# Designing a minibinder for the calmin CH domain

A tryptophan sits in the last helix of the calponin-homology (CH) domain of human calmin, its broad indole ring able to offer both a greasy surface and a hydrogen bond. It belongs to the site that a 73-residue minibinder was modelled against, while a script tried mutations, always on the best design so far. Every structure and every verdict on binding here came from computation, and none from measurement.

Target sequence: NVQKRTFTRWINLHLEKCNPPLEVKDLFVDIQDGKILMALLEVLSGRNLLHEYKSSSHRIFRLNNIAKALKFLEDSNVKLVSIDAAEIADGNPSLVLGLIWNIILFFQ

Starting binder: QPLSPEELRLLEEIMEYMLPFLRDFRREHPDLPEVYRVKKREARRFFRRLYDKYRDSDPRAARLFRRKLRALD

In silico complex, binder last:
């Protein structure tokens, strides 16, 4: 999918700025734990966010990581119509792509 | 600051995707004119913001963005 590839490259361009650098290899899988989102938003905004990330295979932590990123976006006046943390945690392609699109529109 | 060549290429790809996407959406969903109008407005706002952001710091990139903005009309 062209949209998935282009958005992945856009995200990775910004994630290169992380220390240590991060890389998305499969967007719909790699976004599920919330780390990519928190790191991306930290780079784009210049505000601390990744320190709130909790590493765990348990779904409730992944949901909490994503929810913090979504709240950060809403606090930044990014309109997030009907984007549920659960859908991002499940890697729903259309909802993940829509979320990234809104981030590009606001921050770029 | 001017855009890096990689940033400019990715932005061009994004903009090139949006124009045919809007045309295809309008053709495939003539029953959803309000959704089409919202999507078109979002695209126009994005292209305009890119033009405004880079008009002084990267005039060559800004001219490209202006051409894409005009293509939305």
């Amino acid at each position: 999918n062209v949209q998935k590839r282009t958005f992945t490259r856009w995200i990775n361009l910004h994630l290169e700025k992380c220390n240590p650098p991060l890389e998305v290899k499969d967007l719909f899988v790699d976004i599920q734990d919330g780390k990519i989102l928190m790191a991306l938003l930290e780079v784009l905004s210049g505000r601390n966010l990744l320190h709130e990330y909790k590493s765990s295979s348990h779904r409730i932590f992944r949901l909490n990581n994503i929810a913090k990123a979504l709240k950060f976006l809403e606090d930044s006046n990014v309109k997030l119509v009907s984007i549920d943390a659960a859908e991002i945690a499940d890697g729903n392609p259309s909802l993940v792509l829509g979320l990234i699109w809104n981030i590009i529109l606001f921050f770029q | 600051q001017p855009l890096s060549p990689e940033e400019l290429r990715l932005l061009e790809e994004i903009m090139e995707y949006m124009l045919p996407f809007l045309r295809d959406f309008r053709r495939e969903h003539p029953d959803l004119p309000e959704v089409y109008r919202v999507k078109k407005r979002e695209a126009r706002r994005f292209f305009r913001r890119l033009y405004d952001k880079y008009r002084d710091s990267d005039p060559r990139a800004a001219r490209l963005f202006r051409r894409k903005l005009r293509a939305l009309d």

That tryptophan is the target's W101. In the starting model, the binder's first helix touched it through I14 and M18, and also lay along the target's Q3, T6, R9 and L13. The binder's second helix used F46, R49 and L50 to meet the end of the target chain, around I104, L105 and Q108. Mutations below always refer to the binder.

## The polar contacts of the first helix

Trial 1, R9W+E13Y+Y17N, was predicted to bind more weakly. The binder's E13 had formed a salt bridge with the target's R9, and its Y17 had hydrogen-bonded to the target's Q3. Losing the acid and shortening the tyrosine may have outweighed any relief from removing the binder's own R9, a positive charge near the target's. The variant could not be placed reliably, so its new contacts were unknown.

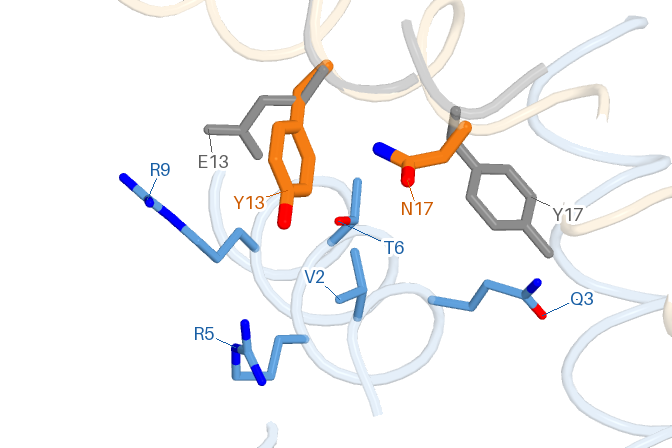
E13Y and Y17N near the target's Q3, T6 and R9, with old side chains in gray, new ones in orange and target residues in blue. Each close-up shows one of several predicted models, with close polar atoms joined by dashes; only those that persist from model to model count as bonds in the text.

In trial 2, L10D+E13S+R49I brought a large predicted loss. It put a charge where the binder's L10 had rested against the target's R9 and L13, and removed the salt-bridging acid. It also took away the arginine that hydrogen-bonded to the target backbone at L105 and Q108. With no trustworthy model of the complex, any of these could have been responsible.

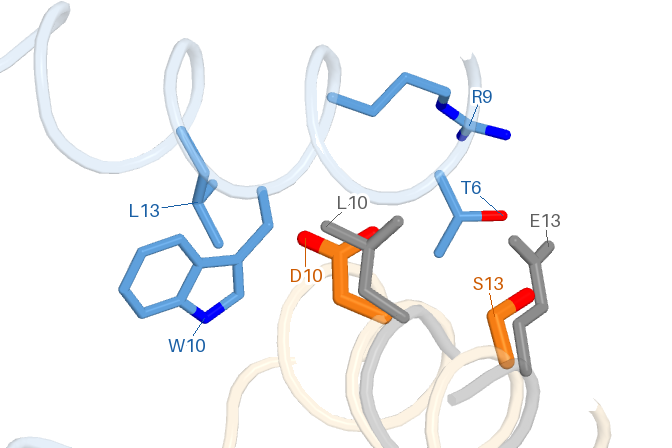
L10D and E13S laid onto the earlier design's pose, beside the target's R9, W10 and L13.

The predicted effect of E6H+Y17F+F46Y in trial 3 was negative. The binder's E6 had only grazed the target's L13. Y17F removed the hydroxyl available to the target's Q3, while F46Y added one to a ring lying against the target's I104, L105 and Q108. A polar group might be unwelcome on that largely greasy patch, but the binding pose was too uncertain to tell.

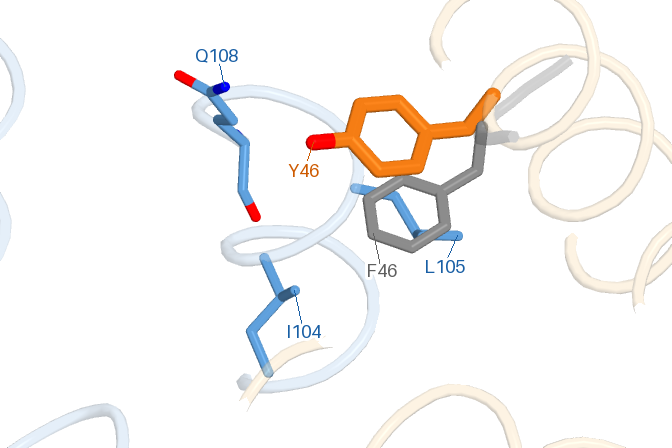
F46Y beside the target's I104, L105 and Q108.

## Around the target's R9 and W10

Trial 4 made the single mutation L10V, which was predicted to bind more tightly. Valine kept the leucine's contacts with the target's R9 and L13 and added one with its W10. A shorter side chain gaining a neighbor suggests that the compact valine let the helix settle more snugly. L10V was carried forward.

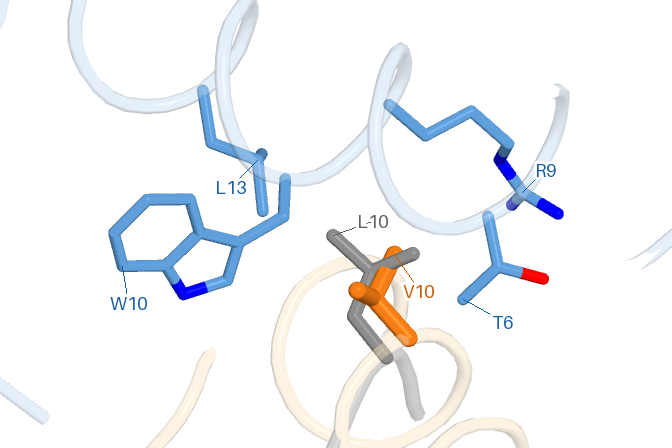
L10V among the target's T6, R9, W10 and L13.

E6W+Y17F+F46L, in trial 5, was expected to be a much weaker binder. It placed a bulky ring where the binder's E6 met the target's L13, again removed the hydroxyl near the target's Q3, and trimmed the side chain facing its I104, L105 and Q108. No dependable pose emerged, and the loss could not be assigned to one mutation.

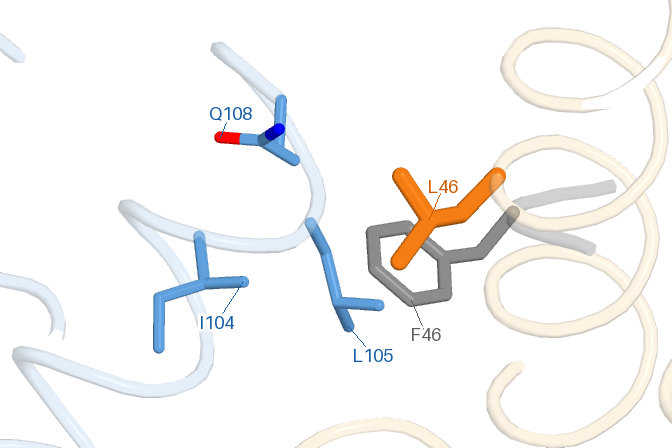
F46L next to the target's I104, L105 and Q108.

Trial 6 tested E13M alone, and it was predicted to be very harmful. The glutamate had by now been forming salt bridges with the target's R5 and R9, whereas methionine merely brushed its T6 and R9. The two side chains are of broadly similar size, so the missing negative charge was the likely cause.

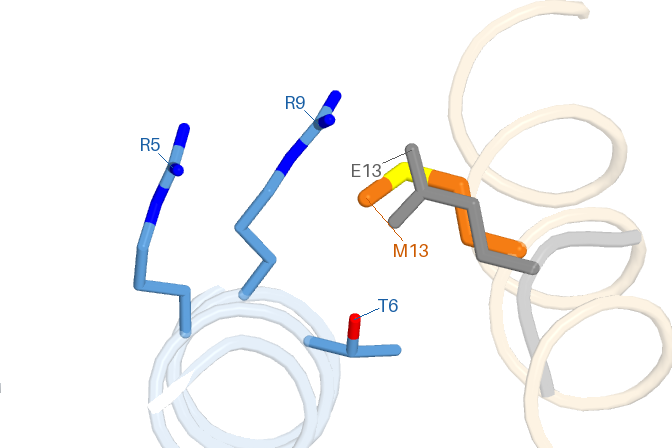
E13M facing the target's R5, T6 and R9.

At the same position, E13D gave a predicted gain in trial 7. Aspartate kept the salt bridge to the target's R9 but gave up the one to its R5, so the contacts alone did not explain the improvement. Perhaps the shorter acid held its charge in place with less flexibility to lose. E13D joined L10V in the best design so far.

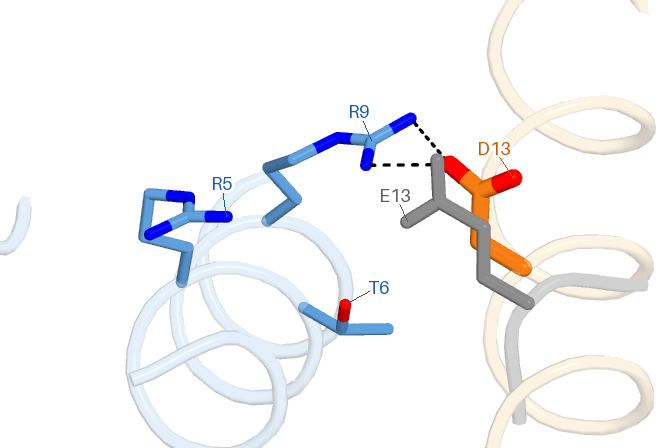
E13D facing the target's R5, T6 and R9.

Trial 8, I14V+E16F+F21Q, was predicted to bind far more weakly. The binder's I14 had touched the target's T6 and W10, but valine, one carbon smaller, reached only T6. Binder positions 16 and 21 made no lasting contact before or after. That left the lost tryptophan contact as the visible suspect, although the other mutations could have acted through the binder's own structure.

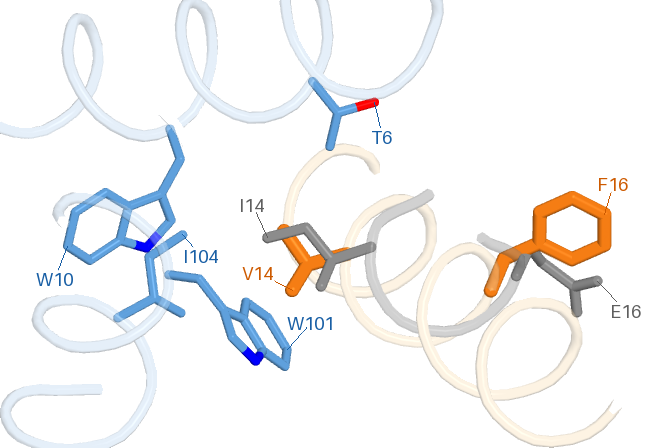
I14V and E16F, with the target's T6, W10, W101 and I104.

## The two ends of the site

For R9K+L11S+L50I in trial 9, the predicted effect was strongly negative. The binder's L11 and L50 had both leaned against the target's Q108. Serine offers much less surface than leucine, and isoleucine branches differently, so that support may have been disturbed. Lysine, meanwhile, retained the positive charge that had sat near the target's R9. The new arrangement could not be modelled with confidence.

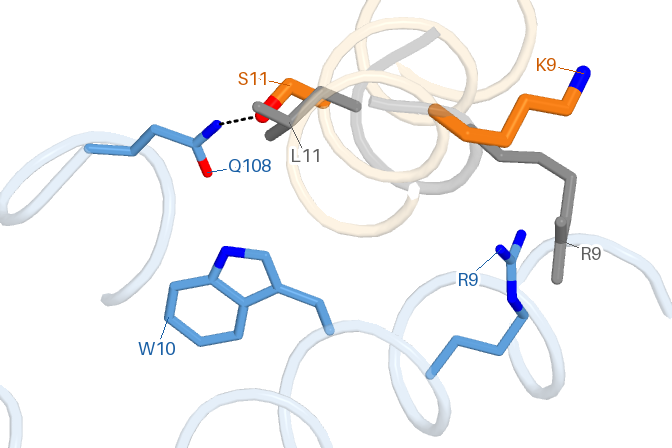
R9K and L11S, with the target's R9, W10 and Q108.

Trial 10 reversed a charge with E6R, which was predicted to be harmless but no help. Arginine kept the glutamate's contact with the target's L13 and added a salt bridge to the target's E16. At the edge of a site, where water competes for both charges, such a pair may be worth little. The mutation was not kept at this point.

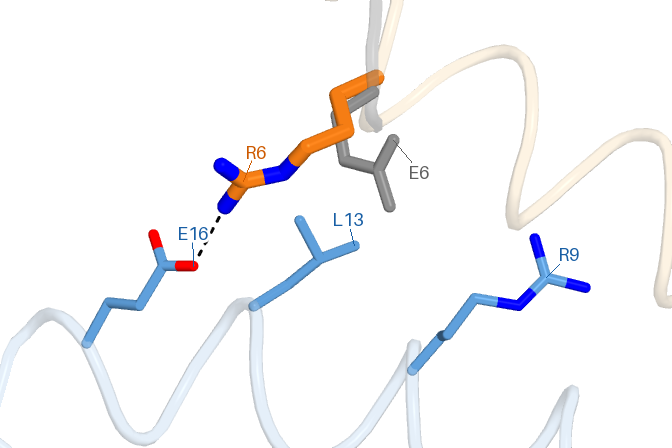
E6R near the target's R9, L13 and E16.

## The patch around the target's W101 and L105

L11S+D13E+F46Q produced a large predicted loss in trial 11. It shrank the leucine beside the target's Q108, undid the helpful shortening of the acid facing its R9, and put a polar amide in place of the ring covering its W101, I104, L105 and Q108. Each was a plausible cost, and no reliable pose was available to separate them.

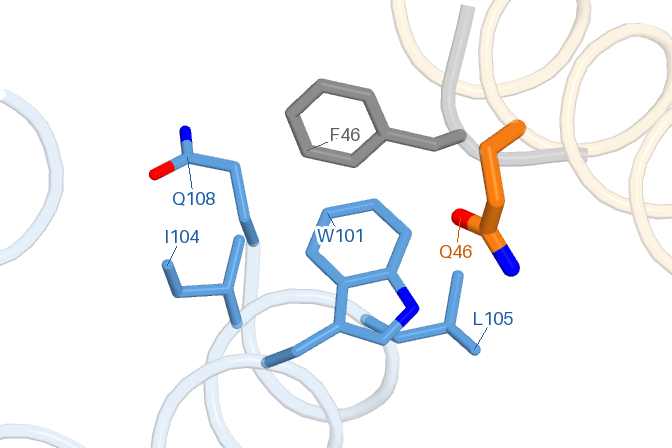
F46Q laid onto the earlier design's pose, beside the target's W101, I104, L105 and Q108.

Trial 12 combined I14V+Y17F+E42D and was expected to be a far weaker binder. The pose shifted, and V14 kept the target's T6 but exchanged its W10 for W101. F17 touched the target's Q3 and F7 without the tyrosine's hydrogen bond. D42 stayed against the target's L105 but lost the hydrogen bond that the longer glutamate had made to W101. A new contact between the binder's V38 and that tryptophan apparently did not compensate.

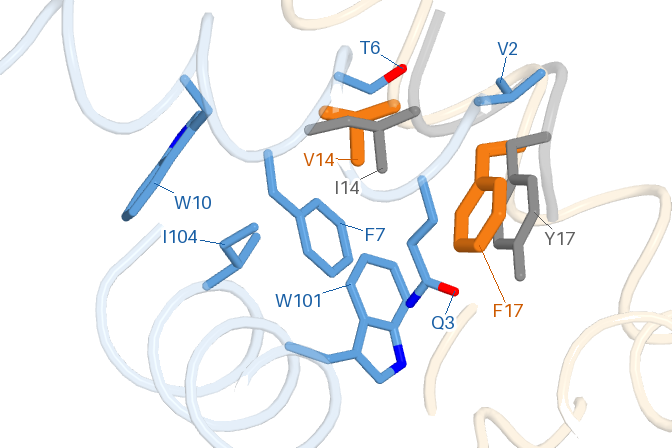
I14V and Y17F, with the target's Q3, T6, F7, W10 and W101.

On its own, F46T in trial 13 was predicted to bind much more weakly. Of the phenylalanine's target partners, W101, I104, L105 and Q108, threonine retained only L105. The binder moved, losing the contacts of its E7 and V10 with the target's L13 and the hydrogen bond from Y17 to the target's Q3, though its I14 and F21 found new neighbors. A small, partly polar residue at position 46 seemed unable to hold the binder in its earlier place.

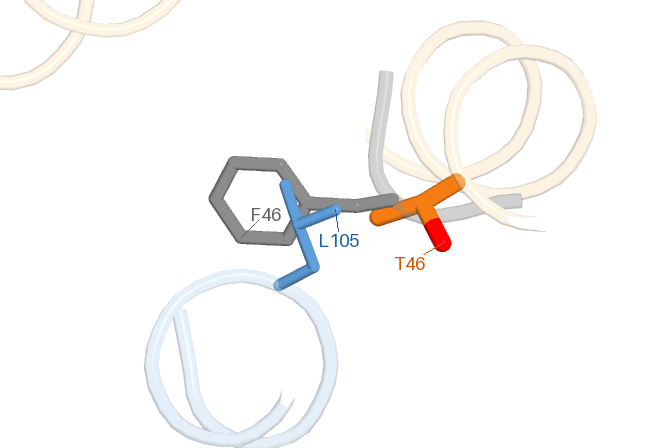
F46T beside the target's L105, with the old binder laid onto the new pose.

## Around the target's Q3 and T6

Trial 14, E6R+Y17V+F21Q, was predicted to be helpful. V17 gave up the tyrosine's hydrogen bond but nestled against the target's V2, Q3 and T6. Q21 supplied a hydrogen bond to Q3 from a position where phenylalanine had made no stable contact. R6 again paired with the target's E16, and the binder's R9 no longer sat close to the target's R9.

Since E6R had been neutral alone, the gain may have come from positions 17 and 21 dividing the tyrosine's job, one packing and the other bonding. Neither was tested alone, however. All three mutations were carried forward.

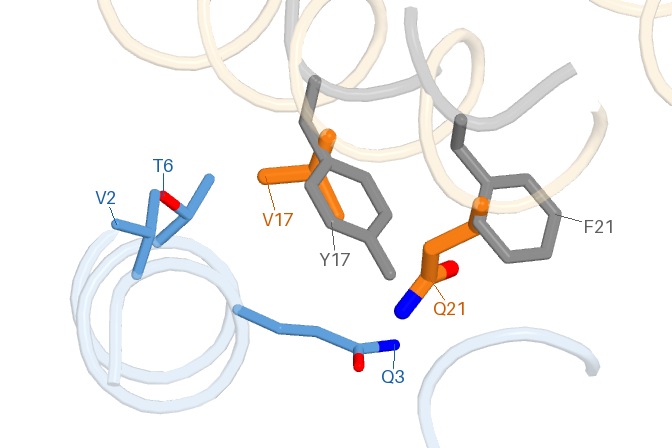
Y17V and F21Q against the target's V2, Q3 and T6.

With I14L+V17N+F46V, trial 15 gave a predicted loss. L14 kept the target's T6 and I104 but traded its W10 for F7. N17 hydrogen-bonded to the target's T6 while losing touch with Q3, and V46 held the target's W101 and L105 but not I104 or Q108. Elsewhere, the binder's D13 and E42 gained hydrogen bonds, while its R6 and L11 came away from the target's L13 and Q108, respectively. The added polar contacts seemed not to repay the lost packing.

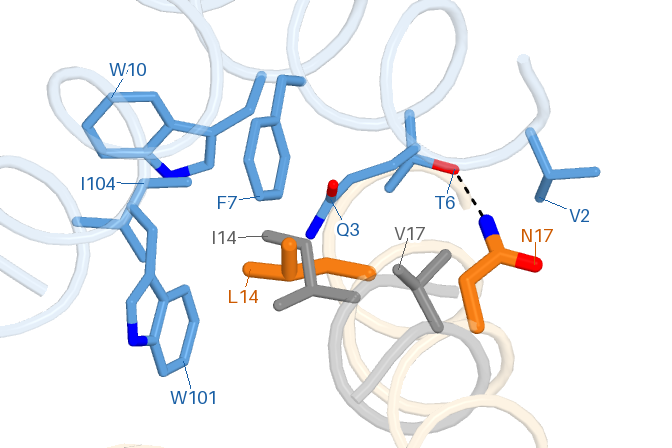
I14L and V17N, with the target's Q3, T6, F7, W10 and I104.

## The end of the target chain

E28N+A43V+F46L, in trial 16, was expected to be a stronger binder. L46 touched only the target's L105 and Q108, giving up W101 and I104, while V43 lightly met W101 and L105 where alanine had made no regular contact. The binder's M18 gained the target's L105, and its Q21 gained W101. Position 28 stayed out of the interface.

This looked like a repacking in which neighbors shared the surface that phenylalanine had covered, though no mutation could be credited separately. F46L had also been part of the large predicted loss in trial 5, a reminder that a combination's result says little about each member. All three mutations entered the best design so far.

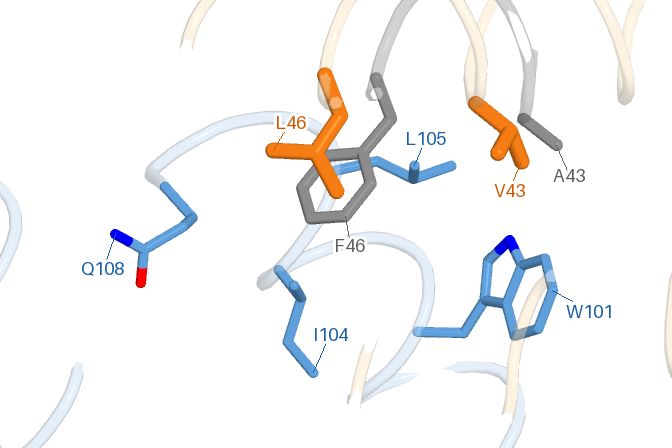
F46L and A43V against the target's W101, I104, L105 and Q108.

Trial 17 tried K53R, and predicted binding was essentially unchanged. Arginine hydrogen-bonded to the backbone of the target's Q108, where lysine had made no persistent contact. A bond to a probably mobile chain end may offer little, and the mutation was left out.

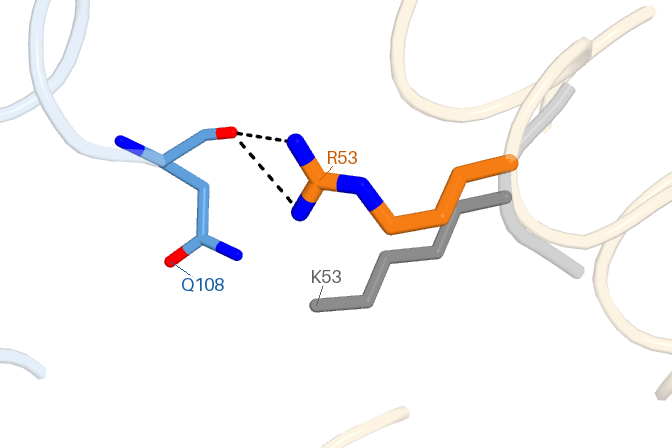
K53R beside the target's Q108.

In trial 18, R6M+M18P+V43G was predicted to be severely harmful. The binder's R6 had paired with the target's E16, its M18 had covered the target's W101, I104 and L105, and its V43 had skimmed the same patch. Proline and glycine both tend to destabilize helices, so the fold may have suffered along with the contacts. The variant had no convincing pose in which to check this.

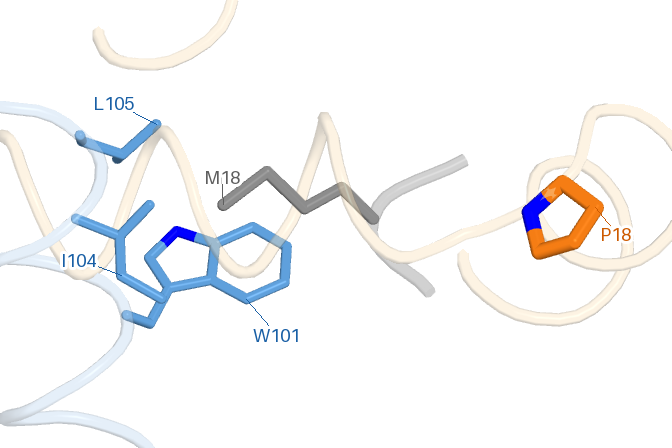
M18P laid onto the earlier design's pose, near the target's W101, I104 and L105.

## What the target wants

The best design overall came from trial 16 and carried E6R+L10V+E13D+Y17V+F21Q+E28N+A43V+F46L. Its interface was modelled confidently, and it was predicted to bind far more tightly than the starting design.

Final binder: QPLSPRELRVLEDIMEVMLPQLRDFRRNHPDLPEVYRVKKREVRRLFRRLYDKYRDSDPRAARLFRRKLRALD

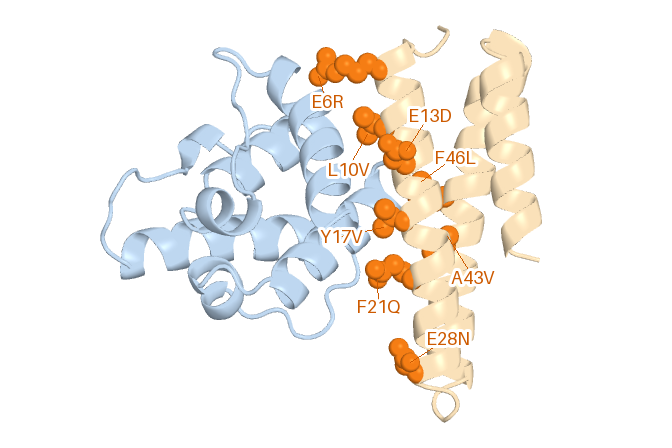
The whole final complex, with the target in pale blue, the binder in pale orange and side chains that differ from the start as orange spheres.

The predictions favored a well-fitted hydrophobic stripe on the binder's first helix: valine at 10 against the target's R9, W10 and L13, isoleucine at 14 against its T6, W10 and I104, and methionine at 18 over its W101, I104 and L105. Beside that stripe they favored an acid at binder position 13, preferably aspartate, for the target's R9. Valine at 17 and glutamine at 21 worked as a pair around the target's Q3. Only the preferences at 10 and 13 rested on single-mutation gains.

At the end of the target chain, the models favored a sizeable nonpolar residue at binder position 46, either phenylalanine or leucine accompanied by V43. The binder's L11 lay against the target's Q108, and its R49 bonded to the backbone there, though neither was tested alone. Extra polar contacts from binder positions 6 and 53 added little by themselves.

The clearest things to avoid, by these predictions, were losing the charge at binder position 13 and putting a small polar residue at 46. Replacing I14 or L11, or placing proline or glycine in the contacting helices, also looked risky, although those changes appeared only in combinations.